# Nanobody variants against a Brachyspira Se/S carrier-like protein

The target is the putative Se/S carrier protein-like domain-containing protein from Brachyspira, or possibly one domain of it.

Target sequence: MTKSFCYLKTPRDLIKAEKILSDAGIEVIVRPAPEPIFGVCNMAIDIKDNDKVYIVSLLEAAGLVVLIKDSE

Starting nanobody (VHH), numbered sequentially along the chain: EVQLLESGGGEVQPGGSLRLSCAASGFIISSNYMSWYRQAPGKQREWVSTIISEVSTKYAESVKGRFTISRDNAKNTLYLQMSSLRAEDTAVYYCAKIFFLIVSTNNLDVDPDYWGQGTLVTVKP

Modelled complex:
Amino acid sequence: MTKSFCYLKTPRDLIKAEKILSDAGIEVIVRPAPEPIFGVCNMAIDIKDNDKVYIVSLLEAAGLVVLIKDSE
Amino acid sequence: EVQLLESGGGEVQPGGSLRLSCAASGFIISSNYMSWYRQAPGKQREWVSTIISEVSTKYAESVKGRFTISRDNAKNTLYLQMSSLRAEDTAVYYCAKIFFLIVSTNNLDVDPDYWGQGTLVTVKP
């Protein structure tokens, strides 16, 4: 089973991302990062399959550096 | 099981056009990031293009304006439309499924977990 997580570089970027996604009607679930990744904050956003490509488009358009990683 | 099968390669004269296809099975192409790569003889494989969504596509500078990445979600198939082909476009072209992506306004970094077998494109000098 593939799980996908969205990471932002800083806590400030994460807060901005939460607002953007929430304003777009996307459910935002923030949890501790499942694995350490250099250069991003230690919290991650759970990504539902239906939202995966949409989330990146929204956050990129807002000028955020977005990291997506599938696990397993 | 994830499988990617490229087709559509062949010989073409400079300035010509080709459309490459990549039939995907074992996953849903519309729920994933997909890329094309190419490898010329004696060189390292290089990134060509990535489709992030229907409205977000990225291209290597060397192909921008000449190549178009697209997909047909009903057929679970990725495409690369190539036009204004040049000798330096000669390479084996690979379709790739992306499991890791870093994207910003000015940068894209992608890492594939599955590759196709490749299809050869030869542009005559």

Every structure and outcome here comes from computation, and none from a laboratory measurement.

## CDR3 beside target V65 and L67

The first variant carries S104L, in CDR3, where the binder's serine rests against target V65, a loop residue. As a result of S104L, predicted affinity decreases. The variant has no reliably modelled position on the target, so its contacts cannot be read. Leucine may be too bulky for the space that serine occupies. The starting design remains the running best.

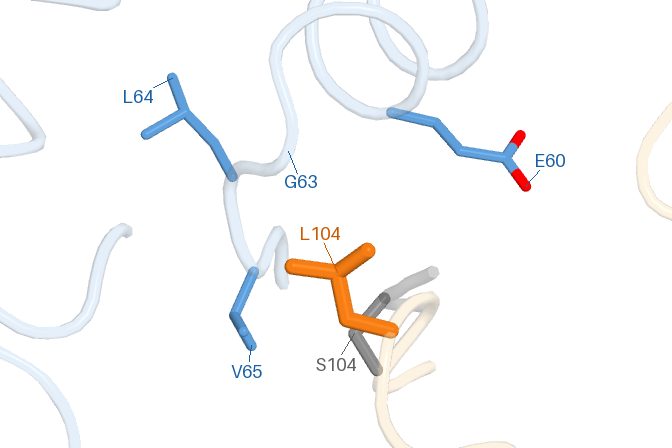
S104L is shown with target E60, G63, L64 and V65, with the old side chain in gray, the new one in orange and target residues in blue. Here and below, any dashes link polar atoms that lie close in one sampled model; the text goes by what most predictions agree on, which may be fewer bonds.

I102L changes a nearby CDR3 residue whose side chain lies against L67, on a strand of the target. Introducing I102L is expected to lower binding to the target, and the variant is set aside. No dependable complex emerges. The two side chains are alike in size and hydrophobicity, so shape is the likelier cause: β-branched isoleucine favors an extended backbone, which may matter in this version of the binder.

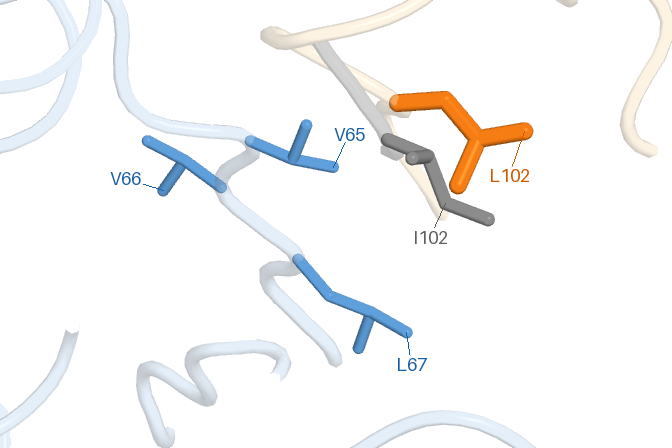
I102L is overlaid on the earlier design's pose, beside target V65, V66 and L67.

## CDR1 at the target helix and CDR3 along the strand

S31N alters a CDR1 serine that only grazes the target's helical residues D49, K52 and V53. Think of S31N as a predicted upgrade to binding. The binder's N31 now hydrogen bonds to target D49 and sits against it. The longer amide side chain probably reaches a polar partner that serine can hardly touch. This variant becomes the running best.

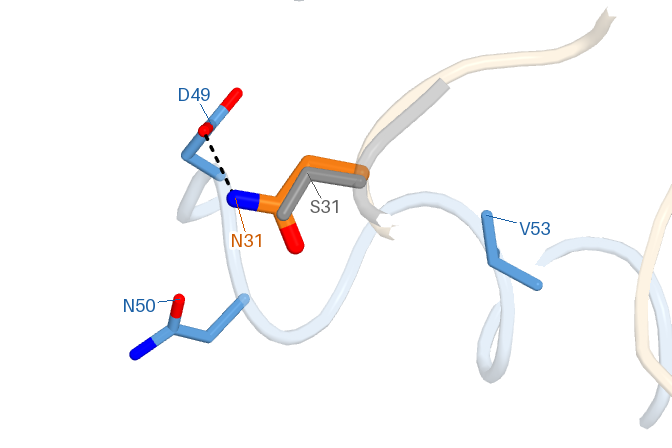
S31N is shown with target D49, N50 and V53.

F100E puts an acid in place of the CDR3 phenylalanine that lies across target L67 and K69. Modelled binding of the target after F100E deteriorates sharply, and the binder can no longer be placed with confidence. Although glutamate could in principle pair with the lysine, it probably cannot replace a ring that covers both the leucine and the nonpolar stem of the lysine.

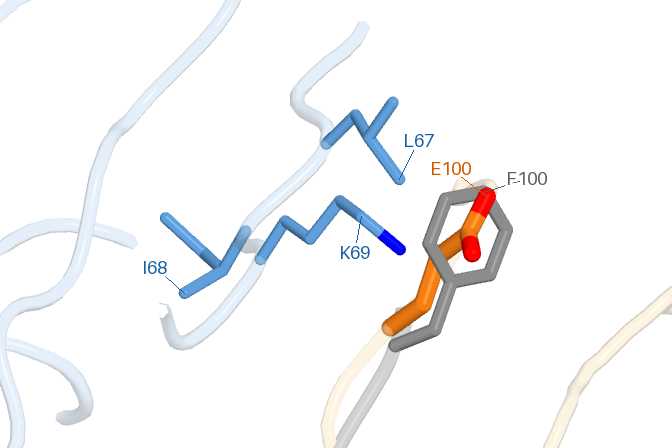
F100E is shown with target L67, I68 and K69.

N32S shortens the CDR1 asparagine that hydrogen bonds to target K52. With N32S, the binder is predicted to bind the target much less tightly. Its position on the target becomes uncertain. Serine may be too short to keep the hydrogen bond, or asparagine may help to shape CDR1.

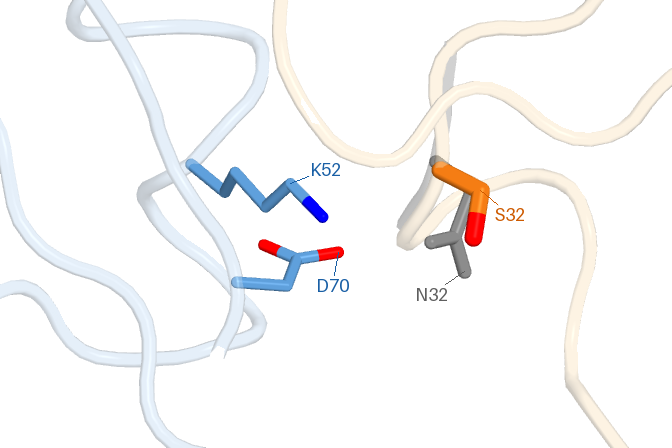
N32S is overlaid on the earlier design's pose, with target K52 and D70.

V103A trims a CDR3 valine that touches target E60 and makes a backbone hydrogen bond with target V66. Following V103A, computed affinity falls far below that of the running best, and no trustworthy arrangement of the two chains remains. Alanine has the same backbone groups, so the loss probably comes from the side chain, which supplies nonpolar bulk and favors the extended shape needed for strand pairing.

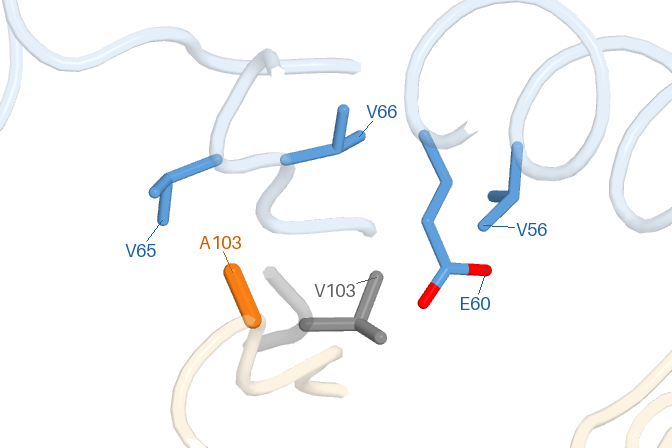
V103A is shown with target V56, E60, V65 and V66.

## The margins of CDR1 and CDR3

S30G removes the side chain of a CDR1 serine that makes only glancing contact with target V53. As a result of S30G, predicted affinity increases. The binder's G30 is just as marginal to target V53, so the contacts do not explain the gain. Glycine may let the loop adopt a more comfortable backbone shape. The running best now carries S30G/S31N.

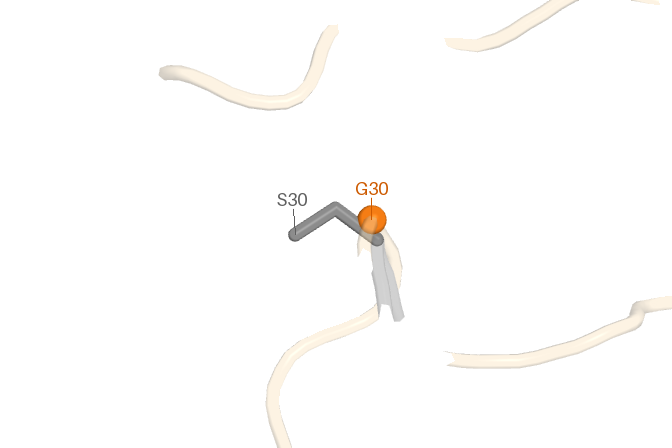
S30G is shown with no target residue close enough to be drawn.

I98T places a smaller, more polar residue near the start of CDR3, where isoleucine just brushes target K52 and D70. Introducing I98T is predicted to lower binding to the target greatly. The resulting complex is too uncertain to interpret. So little direct contact hardly accounts for so large a loss, and one possibility is that the binder's I98 supports the loop from within.

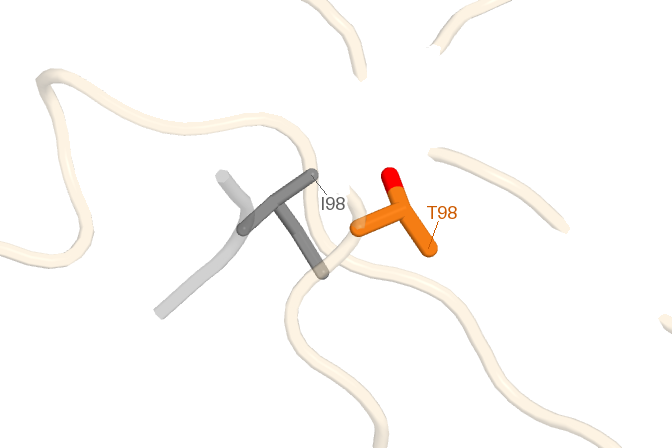
I98T is shown without target residues, as none lies close enough.

## CDR3 at target L67 to D70, with CDR1 and CDR2 at the helix

F100S exchanges the CDR3 ring that covers target L67 and K69 for a small hydroxyl side chain. Think of F100S as a large downgrade to predicted binding. The variant finds no well-defined place on the target. Serine brings no charge, which suggests that losing the ring's nonpolar surface is costly in itself.

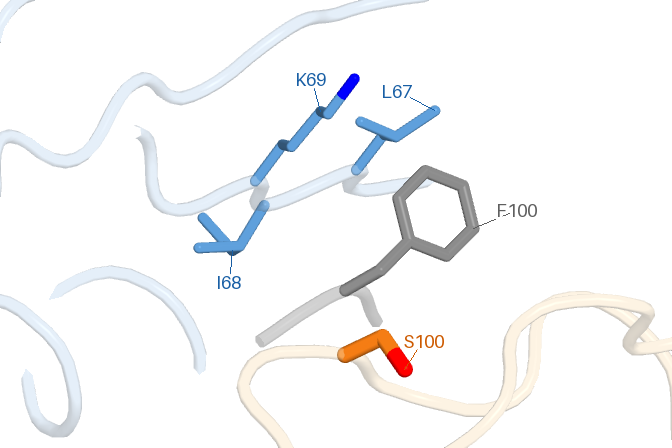
F100S is overlaid on the earlier design's pose, with target L67, I68 and K69.

I52M/F99H changes two loops at once. The binder's I52, in CDR2, contacts target V56, while its F99, in CDR3, lies against target D70 and shares a backbone hydrogen bond with it. Modelled binding after I52M/F99H deteriorates severely, leaving no reliable contacts to inspect. Methionine is more flexible than isoleucine and histidine more polar than phenylalanine. Either could unsettle the interface, and this variant cannot separate them.

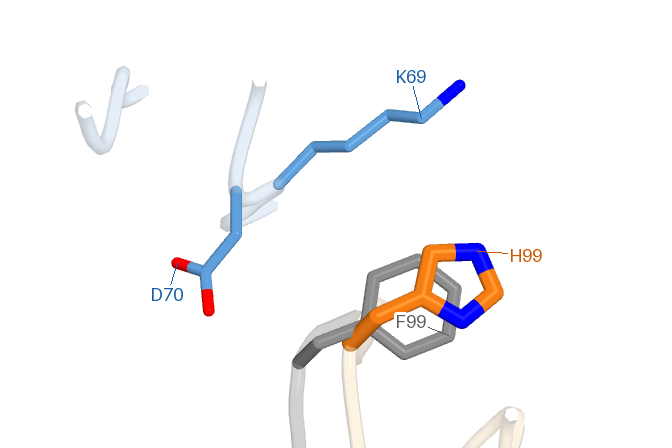
F99H is shown with target K69 and D70.

F100R brings a long, positively charged side chain to the spot where the binder's phenylalanine meets target L67 and K69. With F100R, the binder is expected to hold the target far less tightly. No convincing bound arrangement is found. Repulsion from target K69 may contribute, but acidic, neutral and basic replacements all fare badly, so the simpler inference is that the site favors phenylalanine's packing.

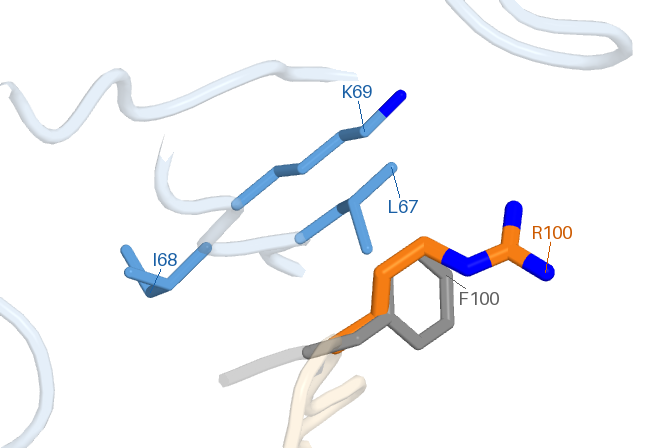
F100R is shown with target L67, I68 and K69.

Y33F removes the hydroxyl from a CDR1 tyrosine that hydrogen bonds to the backbone of target K52 and nestles among target K52, V53, V56 and I68. Predicted affinity following Y33F, with the running best as reference, increases. The binder's F33 keeps the same packing partners without the hydrogen bond, and its I52 loses contact with target V56.

Lost contacts do not explain a gain. Plausibly, this largely nonpolar patch between helix and strand suits a plain ring, because burying the hydroxyl costs more than its bond returns. The running best becomes S30G/S31N/Y33F.

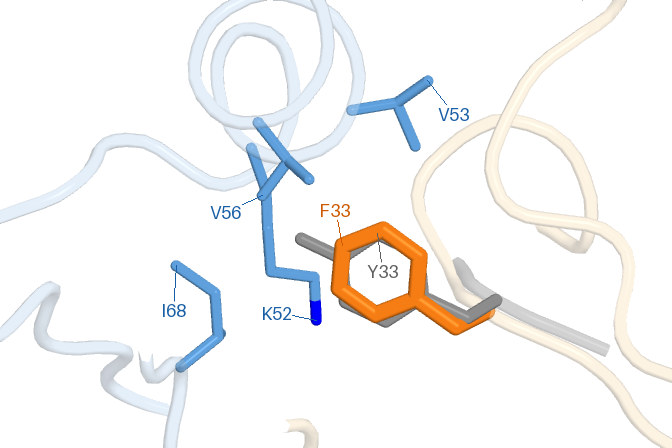
Y33F is shown with target K52, V53, V56 and I68.

F33R/F100W replaces two binder rings: F33, which contacts target K52, V53, V56 and I68, and F100, which contacts target L67 and K69. As a result of F33R/F100W, computed affinity decreases steeply, and the binder's placement is unresolved. Arginine would bring charge into a nonpolar patch next to a lysine, and tryptophan may be too large for its site. Neither mutation is tested alone, so neither can take the blame.

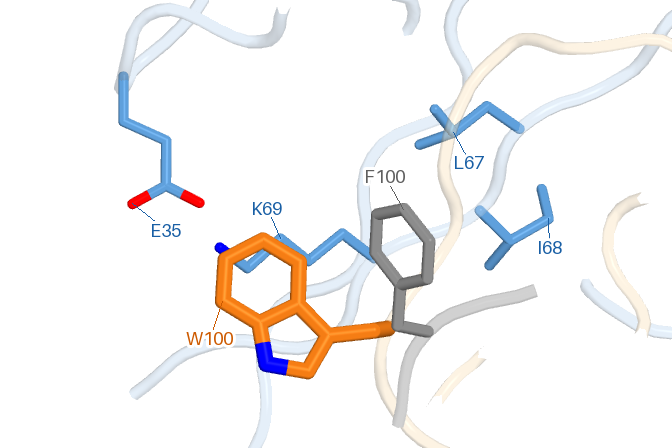
F100W is overlaid on the earlier design's pose, with target E35, L67, I68 and K69.

F100E/L101I alters neighbors in CDR3. The binder's F100 spans target L67 and K69, and its L101 makes a backbone hydrogen bond with target I68. Introducing F100E/L101I is predicted to lower binding to the target. The binder's E100 still touches target K69 but loses L67, while its I101 keeps the backbone bond and adds packing against target I68.

Uncovering target L67 is a plausible cost, in line with the other polar replacements of F100. The drop is milder than for F100E alone, but L101I cannot be credited with that, because S30G and Y33F are now present too.

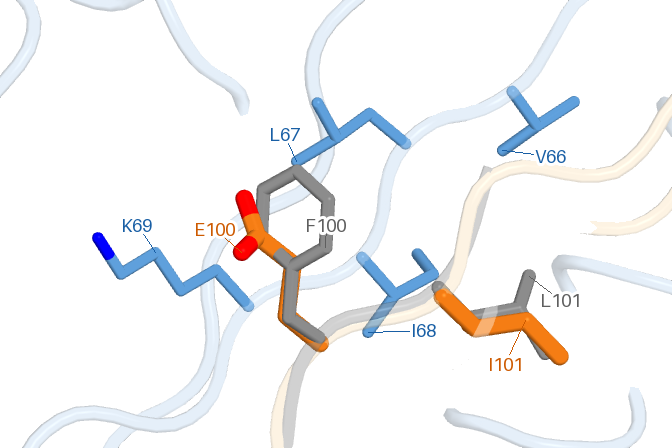
F100E/L101I is shown with target V66, L67, I68 and K69.

## The base of CDR3

I98R introduces a charge at a binder isoleucine that, in the running best, only skims target D70. Think of I98R as a major downgrade to modelled binding. A salt bridge to the aspartate might look possible, but no credible complex supports one. As with threonine, the cause may be the loss of a hydrophobic support for CDR3.

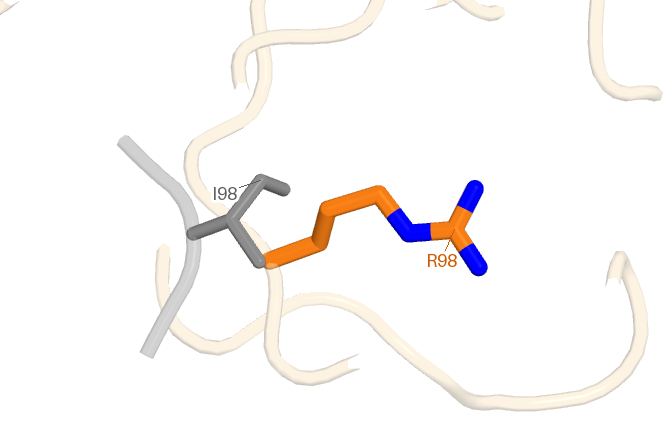
I98R is shown with no target residue near enough to be drawn.

I98Y puts a large aromatic residue in place of the same isoleucine, at the fringe of target D70. Predicted binding after I98Y deteriorates sharply, and the binding geometry is again uncertain. Smaller, charged and aromatic replacements all lose heavily. This suggests that isoleucine's particular size and shape matter to the binder's own structure, although its target contacts cannot confirm it.

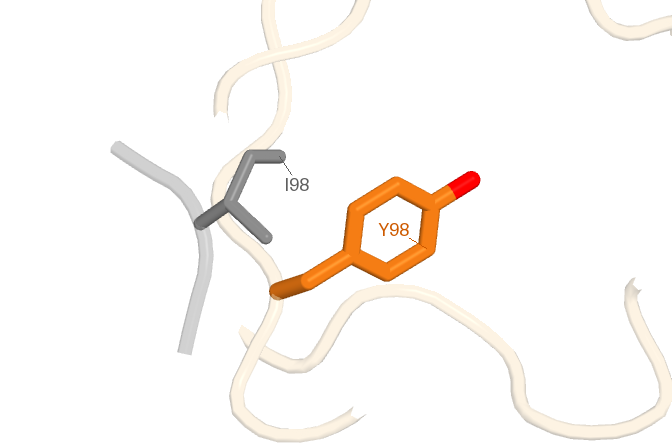
I98Y is shown with no target residue within drawing distance.

## CDR2 at target E60 and CDR3 around position 102

K58R/I102L combines two conservative mutations. The binder's K58, in CDR2, forms a salt bridge with target E60, and its I102 leans on target L67. With K58R/I102L, the binder is predicted to bind the target more tightly, and both mutations join the running best. The binder's R58 keeps the salt bridge and its L102 keeps the contact with target L67, while its V103 no longer touches target E60.

These contacts offer no clear reason for the gain. Arginine's broad charged group may engage the glutamate more favorably, but K58R is never tested alone. I102L by itself ranks worse in the starting design, yet CDR1 has changed since then, so the credit stays with the pair.

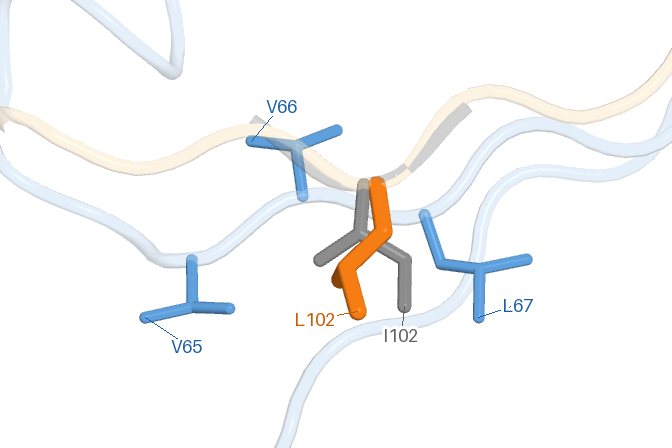
I102L is shown with target V65, V66 and L67.

T105P places a proline in CDR3, at a threonine that has no lasting contact with the target. Computed affinity following T105P stays about level with that of the running best. The proline makes no steady contact either, although the binder's V103 gains packing against target E60 and V66. The loop seems to tolerate a stiffer residue here without clear benefit, and T105P is not carried forward.

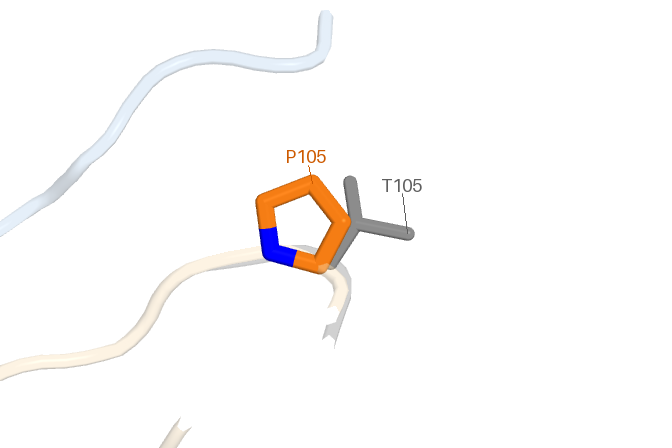
T105P is shown with no target residue close enough to appear.

## The whole interface

The best design overall carries S30G/S31N/Y33F/K58R/I102L. Its predicted binding is far better than that of the starting design, and its interface is modelled with confidence.

Final sequence: EVQLLESGGGEVQPGGSLRLSCAASGFIIGNNFMSWYRQAPGKQREWVSTIISEVSTRYAESVKGRFTISRDNAKNTLYLQMSSLRAEDTAVYYCAKIFFLLVSTNNLDVDPDYWGQGTLVTVKP

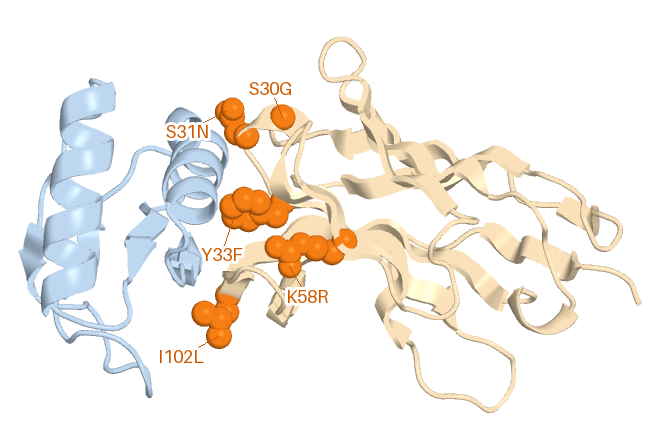
The final complex is shown with the target in pale blue, the binder in pale orange and the side chains that differ from the start as orange spheres.

## What the target wants from a binder

The predictions favor a CDR3 that runs along the target's strand, with backbone hydrogen bonds from binder F99, L101 and V103 to target D70, I68 and V66, respectively. Nonpolar side chains accompany this pairing. Phenylalanine is favored at binder position 100, over target L67 and K69, and valine is preferred to alanine at 103. Position 102 supplies an aliphatic contact to target L67, with leucine coming out ahead only alongside K58R and the altered CDR1. At the ends of this stretch, the binder's small S104 meets target V65, and its K97, which is never varied, forms a salt bridge with target D70.

On the helical side, the predictions favor phenylalanine at binder position 33, against target K52, V53 and V56 and the neighboring strand's I68. Asparagine is preferred to serine at binder position 31, which finally rests against target D49 and N50, and at 32, which hydrogen bonds to target K52. Glycine is preferred at 30. In CDR2, the binder meets target E60 with a hydrogen bond from S56 and a positive charge at 58.

The predictions disfavor polar or charged residues at binder position 100, shorter side chains at 32 and 103, and a bulky leucine at 104, as well as the pairs I52M/F99H and F33R/F100W. They also favor leaving the binder's I98 in place: it hardly contacts the target, yet every replacement tried brings a large predicted loss.